# Reading a Binder Interface: Thioredoxin from Dysgonomonadaceae

Target, thioredoxin: MKKNFSLFIALIIVFPIFSGNPPEKSAPAKPIELTKSEFIAKIFDYEKNPEIWKYNGDKPAIVDFYATWCGPCRVTAPILADLASEYGETIYVYKIDVDKEPELASVFGIQSIPTFIFIPRTGDPQMAMGALPKETFKKVIDDFLLQKTSLRE
Starting binder: EEEKESKTIKSDDGKYAIKFELVVQETEDGEFIRLKVMMGKAKDEDEDSLINDQAKAYVFRVDEDDEELIEKVKEKIEEGKEMFEKYVENQ

Every structure here, and every statement about how a change affects binding, comes from computer prediction and not from a laboratory measurement.

## Trial 1

The baseline is the starting design. In its loop, D29 forms a salt bridge with the target's K36, though it also sits close to the like-charged E103 of the target. On strand 4, A57 packs against the target's W69 and I113, and its backbone pairs with the backbone of Q111. Would D29E together with A57M strengthen the binder's predicted grip on the target?

No, the predicted grip weakens by a large margin, and the baseline stays as it is. The model no longer settles on a trustworthy placement, so there are no new contacts to read. D29E keeps the negative charge, so one suspicion is that methionine is too big for the place of alanine, but the pair cannot be separated here.

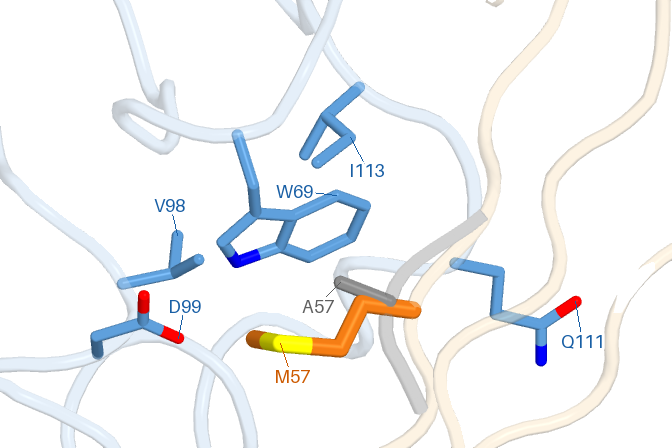
Close-up of A57M, with the old side chain in gray, the new one in orange and the target's W69, V98, D99, Q111 and I113 in blue. In every panel, a dashed line is a polar contact in that particular model; some don't hold up in repeat predictions, and the text doesn't count them.

## Trial 2

On strand 3, the binder's F32 lies against the target's P102 and E103. On strand 4, R61 forms a salt bridge with E103. What would you expect if F32P and R61Y were applied to the binder and modelled against the target?

Expect much weaker predicted binding; the baseline is kept. P32 has only a faint touch on P102. Y61 gives up the salt bridge, though its side chain hydrogen-bonds to the backbone of E103 and it packs on S106. Nearby, Q25 loses its hydrogen bond to the backbone of D99, and both Q25 and T27 lose their contact with P102, while A55 gains one with W69. The likely cost is the loss of an aromatic surface and a charge pair, in shares that remain unknown.

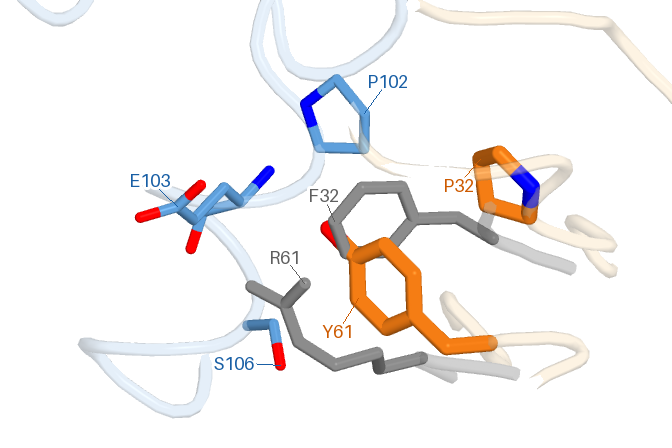
Close-up of F32P and R61Y, with the target's P102, E103 and S106.

## Trial 3

A57 comes up again, this time alone: it packs on the target's W69 and I113 while its backbone pairs with Q111. Should A57S be considered a gain-of-binding variant by prediction?

No, it loses predicted binding, plainly though not drastically, and the baseline does not change. S57 keeps every contact listed for A57, so the contacts themselves do not explain the drop. A possible reason is polarity: serine's hydroxyl group suits the largely nonpolar surfaces of W69 and I113 less well than alanine's methyl group.

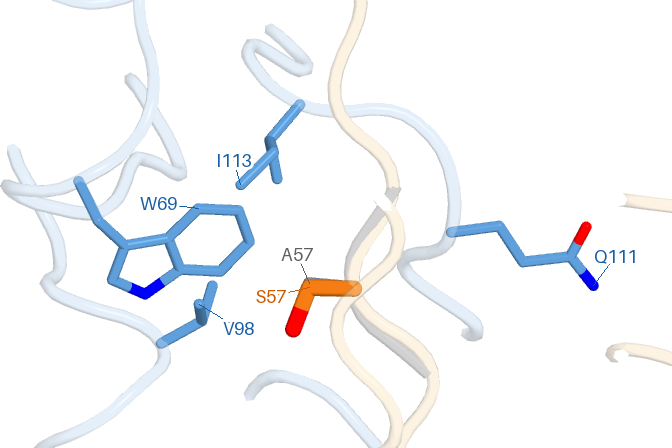
Close-up of A57S, with the target's W69, V98, Q111 and I113.

## Trial 4

V37 is on strand 3 of the binder, where it comes only marginally near the target's W69. Would the V37A variant be predicted to bind the target better or worse than the baseline?

Neither; the two are predicted to be about the same, and V37 is retained. A37 has the same marginal approach to W69. Since the original side chain contributes little contact, trimming it probably leaves little to lose.

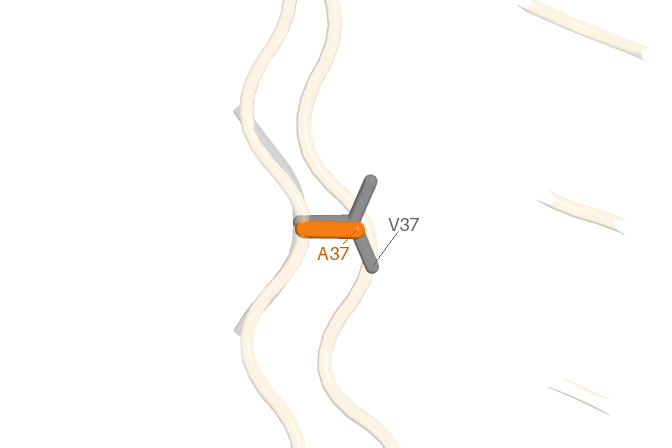
Close-up of V37A, with no target residue near enough to be drawn.

## Trial 5

D29L and A57L are made together. D29 holds its salt bridge with the target's K36, and A57 packs on W69 and I113 with its backbone paired to Q111. Would you kindly say whether this variant looks like a gain or a loss in predicted binding?

Seemingly a loss, and a large one, so the substitutions are dropped. The model gives no dependable placement, which leaves the fate of each contact unknown. Leucine at 29 cannot offer the target's K36 a negative charge, and this may contribute, but the share belonging to A57L is not isolated.

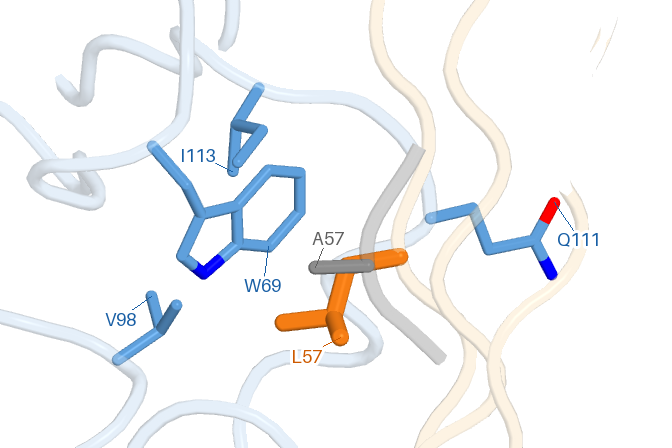
Close-up of A57L, with the target's W69, V98, Q111 and I113.

## Trial 6

Two charged binder residues become tyrosine: D29Y and K36Y. D29 pairs with the target's K36, while the binder's own K36, on strand 3, packs on the target's W69 and forms a salt bridge with D99. Would this double substitution strengthen the predicted grip on the target?

No, the predicted grip is far weaker, and the baseline stands. Once more the pose is too uncertain to interpret contact by contact. Tyrosine is neutral under ordinary conditions, so the probable cost is the loss of charge partners for the target's K36 and D99.

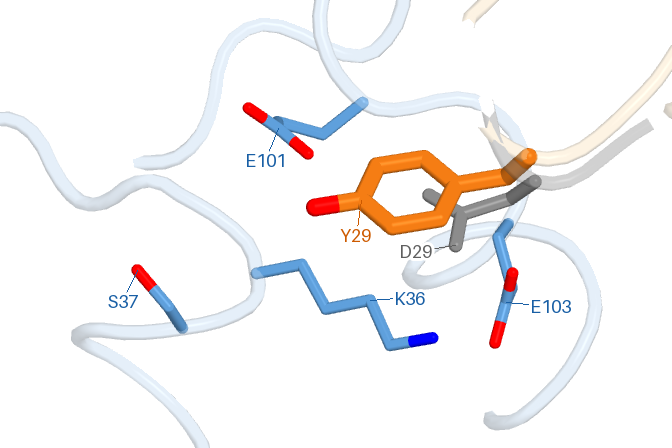
Close-up of D29Y, with the target's K36, S37, E101 and E103.

## Trial 7

R34, on strand 3 of the binder, packs on the target's D99 and forms a salt bridge with it. What would you expect if R34K were applied and modelled against the target?

Expect weaker predicted binding, by a plain margin; R34 remains in the baseline. K34 keeps the salt bridge with D99 but not the packing. Other contacts go too: Q25 with P102, A57 with I113, and the hydrogen bond between K56 and S112. Lysine preserves the charge, so the likely shortfall is arginine's larger, flatter charged group.

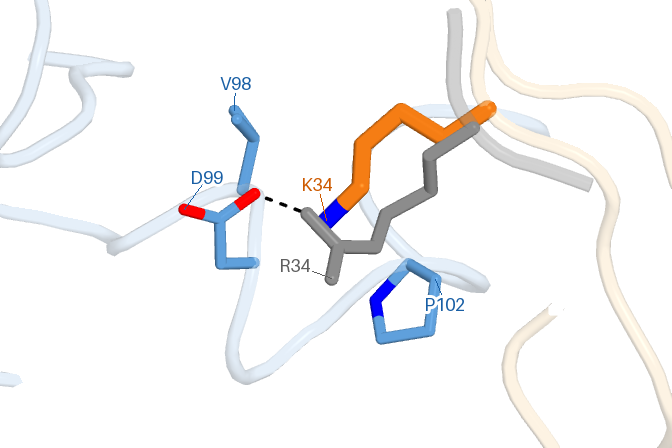
Close-up of R34K, with the target's V98, D99 and P102.

## Trial 8

A55 and A57 are both on strand 4. A55 packs on the target's C70 and I113 and its backbone pairs with I113; A57 packs on W69 and I113 and its backbone pairs with Q111. Should A55L plus A57L be considered a gain-of-binding variant by prediction?

No, it loses predicted binding heavily, and both alanines stay. The model reaches no reliable pose. Two much bulkier side chains probably do not fit where two small ones lie close to the target, though this trial cannot say which leucine matters more.

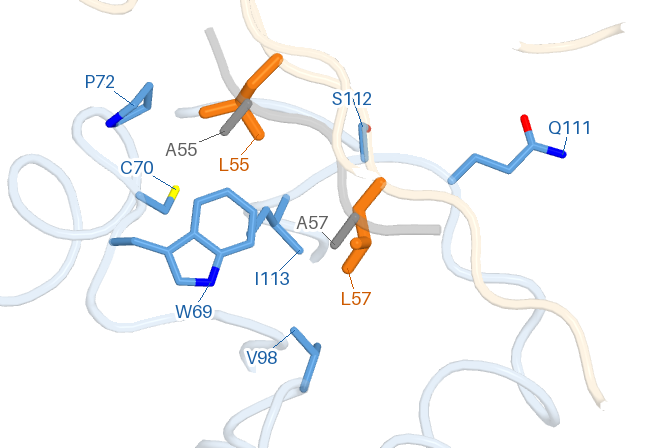
Close-up of A55L and A57L, with the target's W69, C70, P72, V98, Q111, S112 and I113.

## Trial 9

K36R and V59T are combined. The binder's K36 packs on the target's W69 and forms a salt bridge with D99; V59, on strand 4, packs on P102 and S106. Would this variant be predicted to bind the target better or worse than the baseline?

Better than the baseline, by a plain margin. Both substitutions are carried forward, and the baseline now has R36 and T59. The listed contacts are unchanged: R36 still meets W69 and D99, and T59 still packs on P102 and S106. Arginine's broader charged group may suit an aromatic and an acidic neighbor, but the gain cannot be divided between the two changes.

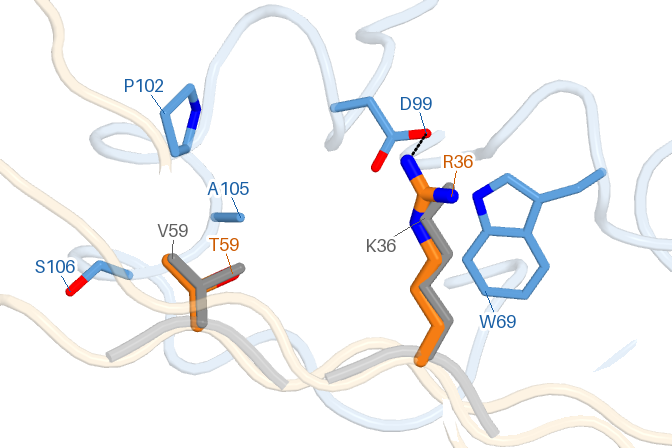
Close-up of K36R and V59T, with the target's W69, D99, P102, A105 and S106.

## Trial 10

On strand 4, K56 packs on the target's Q111, and its side chain hydrogen-bonds to S112. The single substitution is K56H. Would you kindly say whether it looks like a gain or a loss in predicted binding?

Seemingly a gain, again a plain one, and H56 joins the baseline beside R36 and T59. H56 packs on both Q111 and S112, without the former hydrogen bond to S112. Nearby, the side chain of N52 shifts its hydrogen bond from the backbone of W69 to that of G71. The flat histidine ring may simply rest better against these two residues than lysine's flexible chain.

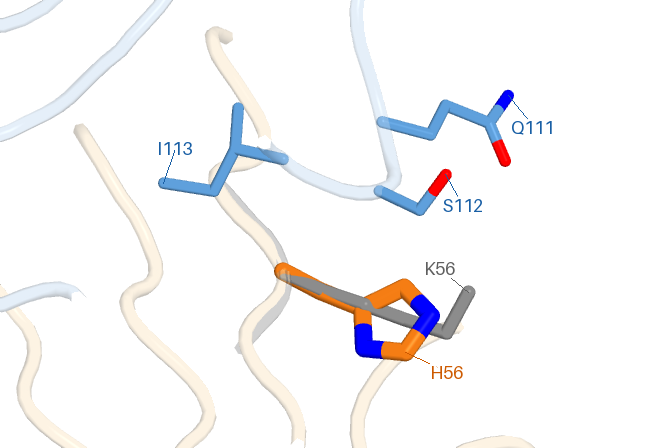
Close-up of K56H, with the target's Q111, S112 and I113.

## Trial 11

R36L and Y58A are tried together. R36 packs on the target's W69 and forms a salt bridge with D99, while Y58, on strand 4, packs on Q111. Would the pair strengthen the binder's predicted grip?

No, the predicted grip is much weaker, and the baseline keeps R36 and Y58. L36 still packs on W69 but has no salt bridge, and A58 only grazes I110. H56 loses its packing on Q111 and A57 its packing on I113, while K76 gains a hydrogen bond to Q111. Losing both a charge pair and an aromatic surface probably hurts, with the balance between them unresolved.

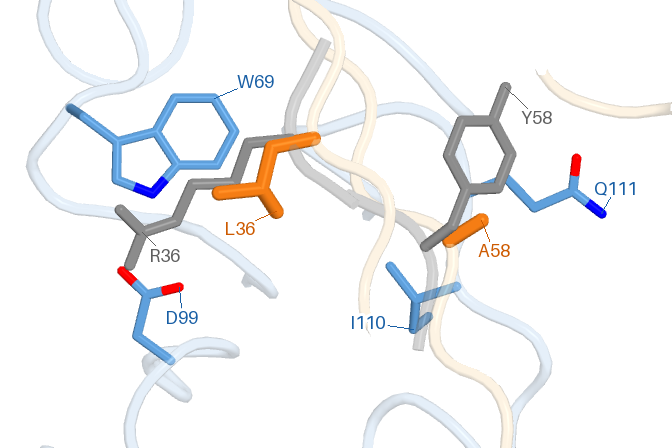
Close-up of R36L and Y58A, with the target's W69, D99, I110 and Q111.

## Trial 12

In the current baseline, R34 does more than before: besides its salt bridge with the target's D99, it packs on V98 and D99 and its side chain hydrogen-bonds to the backbone of V98. A57 still packs on W69 and I113, its backbone paired with Q111. What would you expect if R34T and A57Y were applied and modelled?

Expect far weaker predicted binding; neither substitution is kept. Y57 gains a good deal, packing on W69, V98, A105 and I113 and hydrogen-bonding to the backbone of V98, with its own backbone pairing intact. T34, however, has no lasting contact with the target. Q25 loses P102, and H56 swaps its packing on Q111 and S112 for a hydrogen bond to the backbone of Q111. The missing positive charge opposite D99 is a likely factor, though not an isolated one.

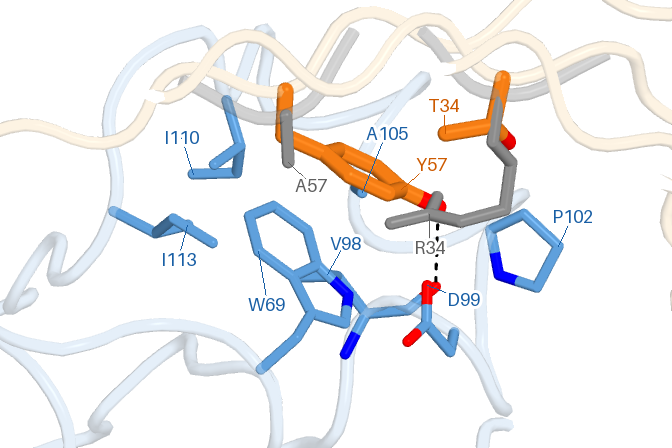
Close-up of R34T and A57Y, the old binder laid onto the new pose, with the target's W69, V98, D99, P102, A105, I110 and I113.

## Trial 13

R34K returns, now with H56R. R34 has its salt bridge with the target's D99 and its contacts with V98; H56 packs on Q111 and S112. Should this pair be considered a gain-of-binding variant by prediction?

No, it loses predicted binding, by a plain margin, and the baseline holds. K34 retains only the salt bridge, and R56 packs on Q111 but not S112. N52 moves its hydrogen bond from the backbone of G71 back to that of W69. R34K alone is also predicted to be worse on the earlier baseline, so it may account for much of the loss; the part played by H56R is unclear.

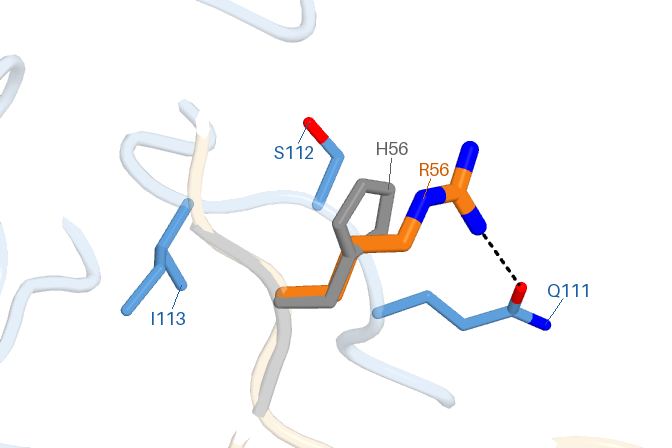
Close-up of H56R, with the target's Q111, S112 and I113.

## Trial 14

Q25, on strand 2, packs on the target's P102, and its side chain hydrogen-bonds to the backbone of D99. A55 packs on W69, C70 and I113, its backbone paired with I113. Would a variant with Q25I and A55L be predicted to bind better or worse than the baseline?

Worse than the baseline, by a large margin, so both original residues stay. No pose is firm enough to show which contacts survive. Isoleucine's side chain cannot hydrogen-bond as glutamine's does, and leucine is bulkier than alanine; either could plausibly be at fault.

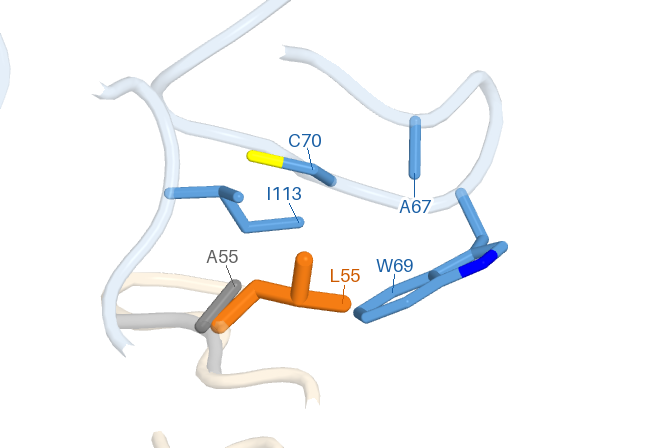
Close-up of A55L, the variant laid onto the earlier design's pose, with the target's A67, W69, C70 and I113.

## Trial 15

A57Q is a single substitution at the strand 4 alanine that packs on the target's W69 and I113 and pairs its backbone with Q111. Would you kindly say whether it looks like a gain or a loss in predicted binding?

Seemingly a loss, of plain size, and A57 remains. Q57 keeps W69 and the backbone pairing and adds a hydrogen bond to D99, but it no longer packs on I113. R34 also loses its packing on V98 and its hydrogen bond to that residue's backbone. The new polar contact apparently does not repay what is given up around it.

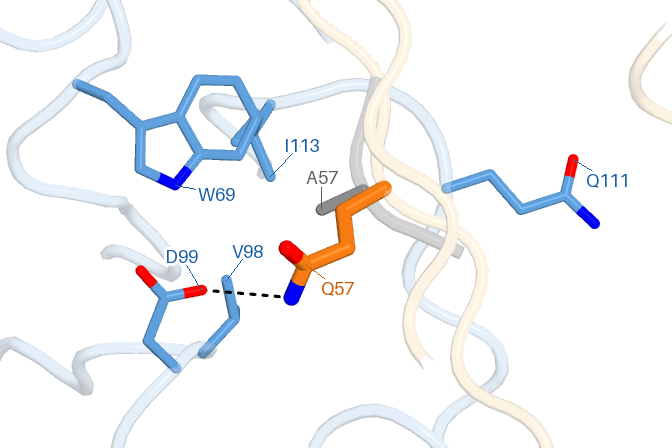
Close-up of A57Q, with the target's W69, V98, D99, Q111 and I113.

## Trial 16

R34Y replaces the arginine that forms a salt bridge with the target's D99, packs on V98 and D99, and hydrogen-bonds to the backbone of V98. Would it strengthen the binder's predicted grip?

No, the predicted grip becomes far weaker, and R34 stays. Y34 is hardly idle: it packs on D99 and P102 and hydrogen-bonds to the backbone of D99. Yet Q25 loses its contacts with D99 and P102, and D29 no longer packs on the target's K36, while N52 gains a hydrogen bond to the backbone of W69. Tyrosine brings no positive charge to D99, which is the likeliest reason.

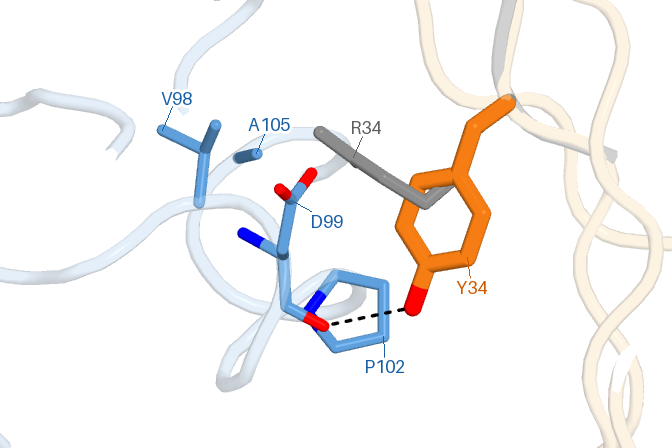
Close-up of R34Y, with the target's V98, D99, P102 and A105.

## Trial 17

Q54 is on strand 4 and makes only slight contact with the target's P72. What would you expect if Q54R were applied and modelled against the target?

Expect roughly unchanged predicted binding; Q54 is kept. R54 has the same slight contact with P72. The added charge seems to find no useful partner here, and nothing important appears to be displaced.

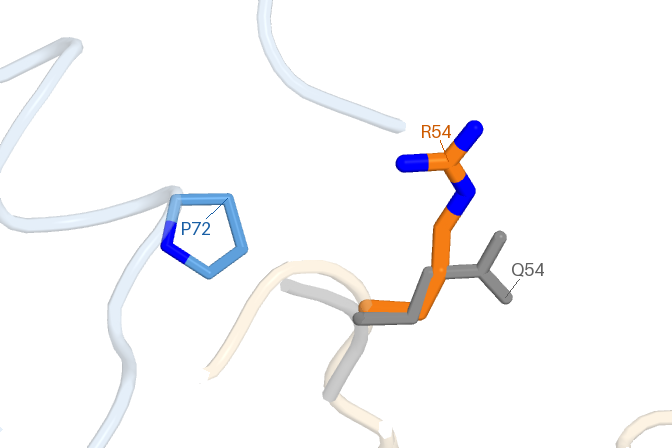
Close-up of Q54R, with the target's P72.

## Trial 18

Q25E and A57E are made together. Q25 packs on the target's P102 and hydrogen-bonds through its side chain to the backbone of D99; A57 packs on W69 and I113, with its backbone paired to Q111. Should this variant be considered a gain of binding by prediction?

No, it loses predicted binding by a large margin, and the baseline is unchanged. The model offers no reliable pose. Two new negative charges in the neighborhood of the target's acidic D99 are probably unfavorable, but the pair does not show which one costs more.

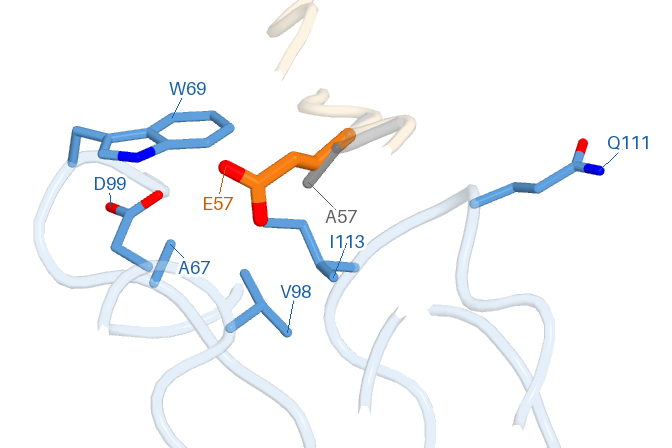
Close-up of A57E, the variant laid onto the earlier design's pose, with the target's A67, W69, V98, D99, Q111 and I113.

## The overall best

The best design is the starting binder with K36R, V59T and K56H, and it is predicted to bind far better than the start.

Best binder: EEEKESKTIKSDDGKYAIKFELVVQETEDGEFIRLRVMMGKAKDEDEDSLINDQAHAYTFRVDEDDEELIEKVKEKIEEGKEMFEKYVENQ

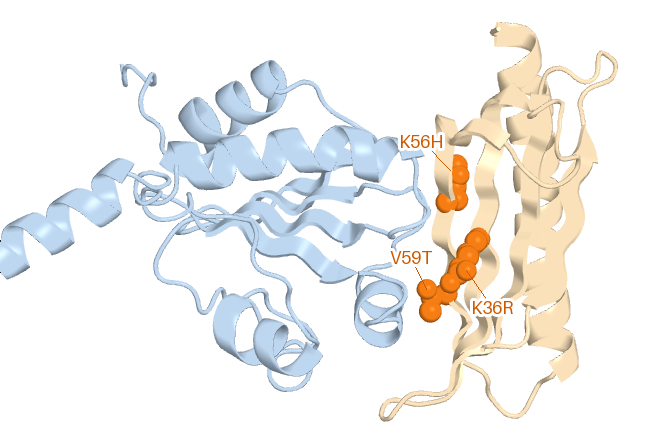
The whole final complex, with the target in pale blue, the binder in pale orange and the side chains that differ from the start as orange spheres.

## What this target wants from a binder

The predictions favor positive charge on strand 3, facing the target's D99. At position 34, arginine is the clear preference: lysine and tyrosine are each predicted to be worse on their own. At 36, arginine belongs to a favorable pair and leucine to an unfavorable one, so the case is suggestive, not settled.

Position 57, against W69 and I113, favors a side chain that is both small and nonpolar. Serine and glutamine each lose predicted binding alone; the larger or charged replacements fail only in combinations. Alanine at 55 looks similar, but leucine there is never tried by itself.

At 56, histidine is predicted to improve on lysine against Q111 and S112. Threonine at 59 is compatible with P102 and S106, though its own benefit is unproven.

Around the edge, the designs that do best keep Q25 near D99 and P102, D29 opposite the target's K36, F32 on P102, Y58 on Q111 and R61 opposite E103. Replacements at these positions fare badly, but always in pairs, so caution is due. Positions 37 and 54 barely meet the target, and the single changes tried there make little predicted difference.

What to avoid, then, is giving up the positive charge opposite D99, placing polar or bulky groups at 57, and judging a substitution by its new contacts alone: tyrosine at 34 and glutamine at 57 both gain some and are still predicted to bind less well.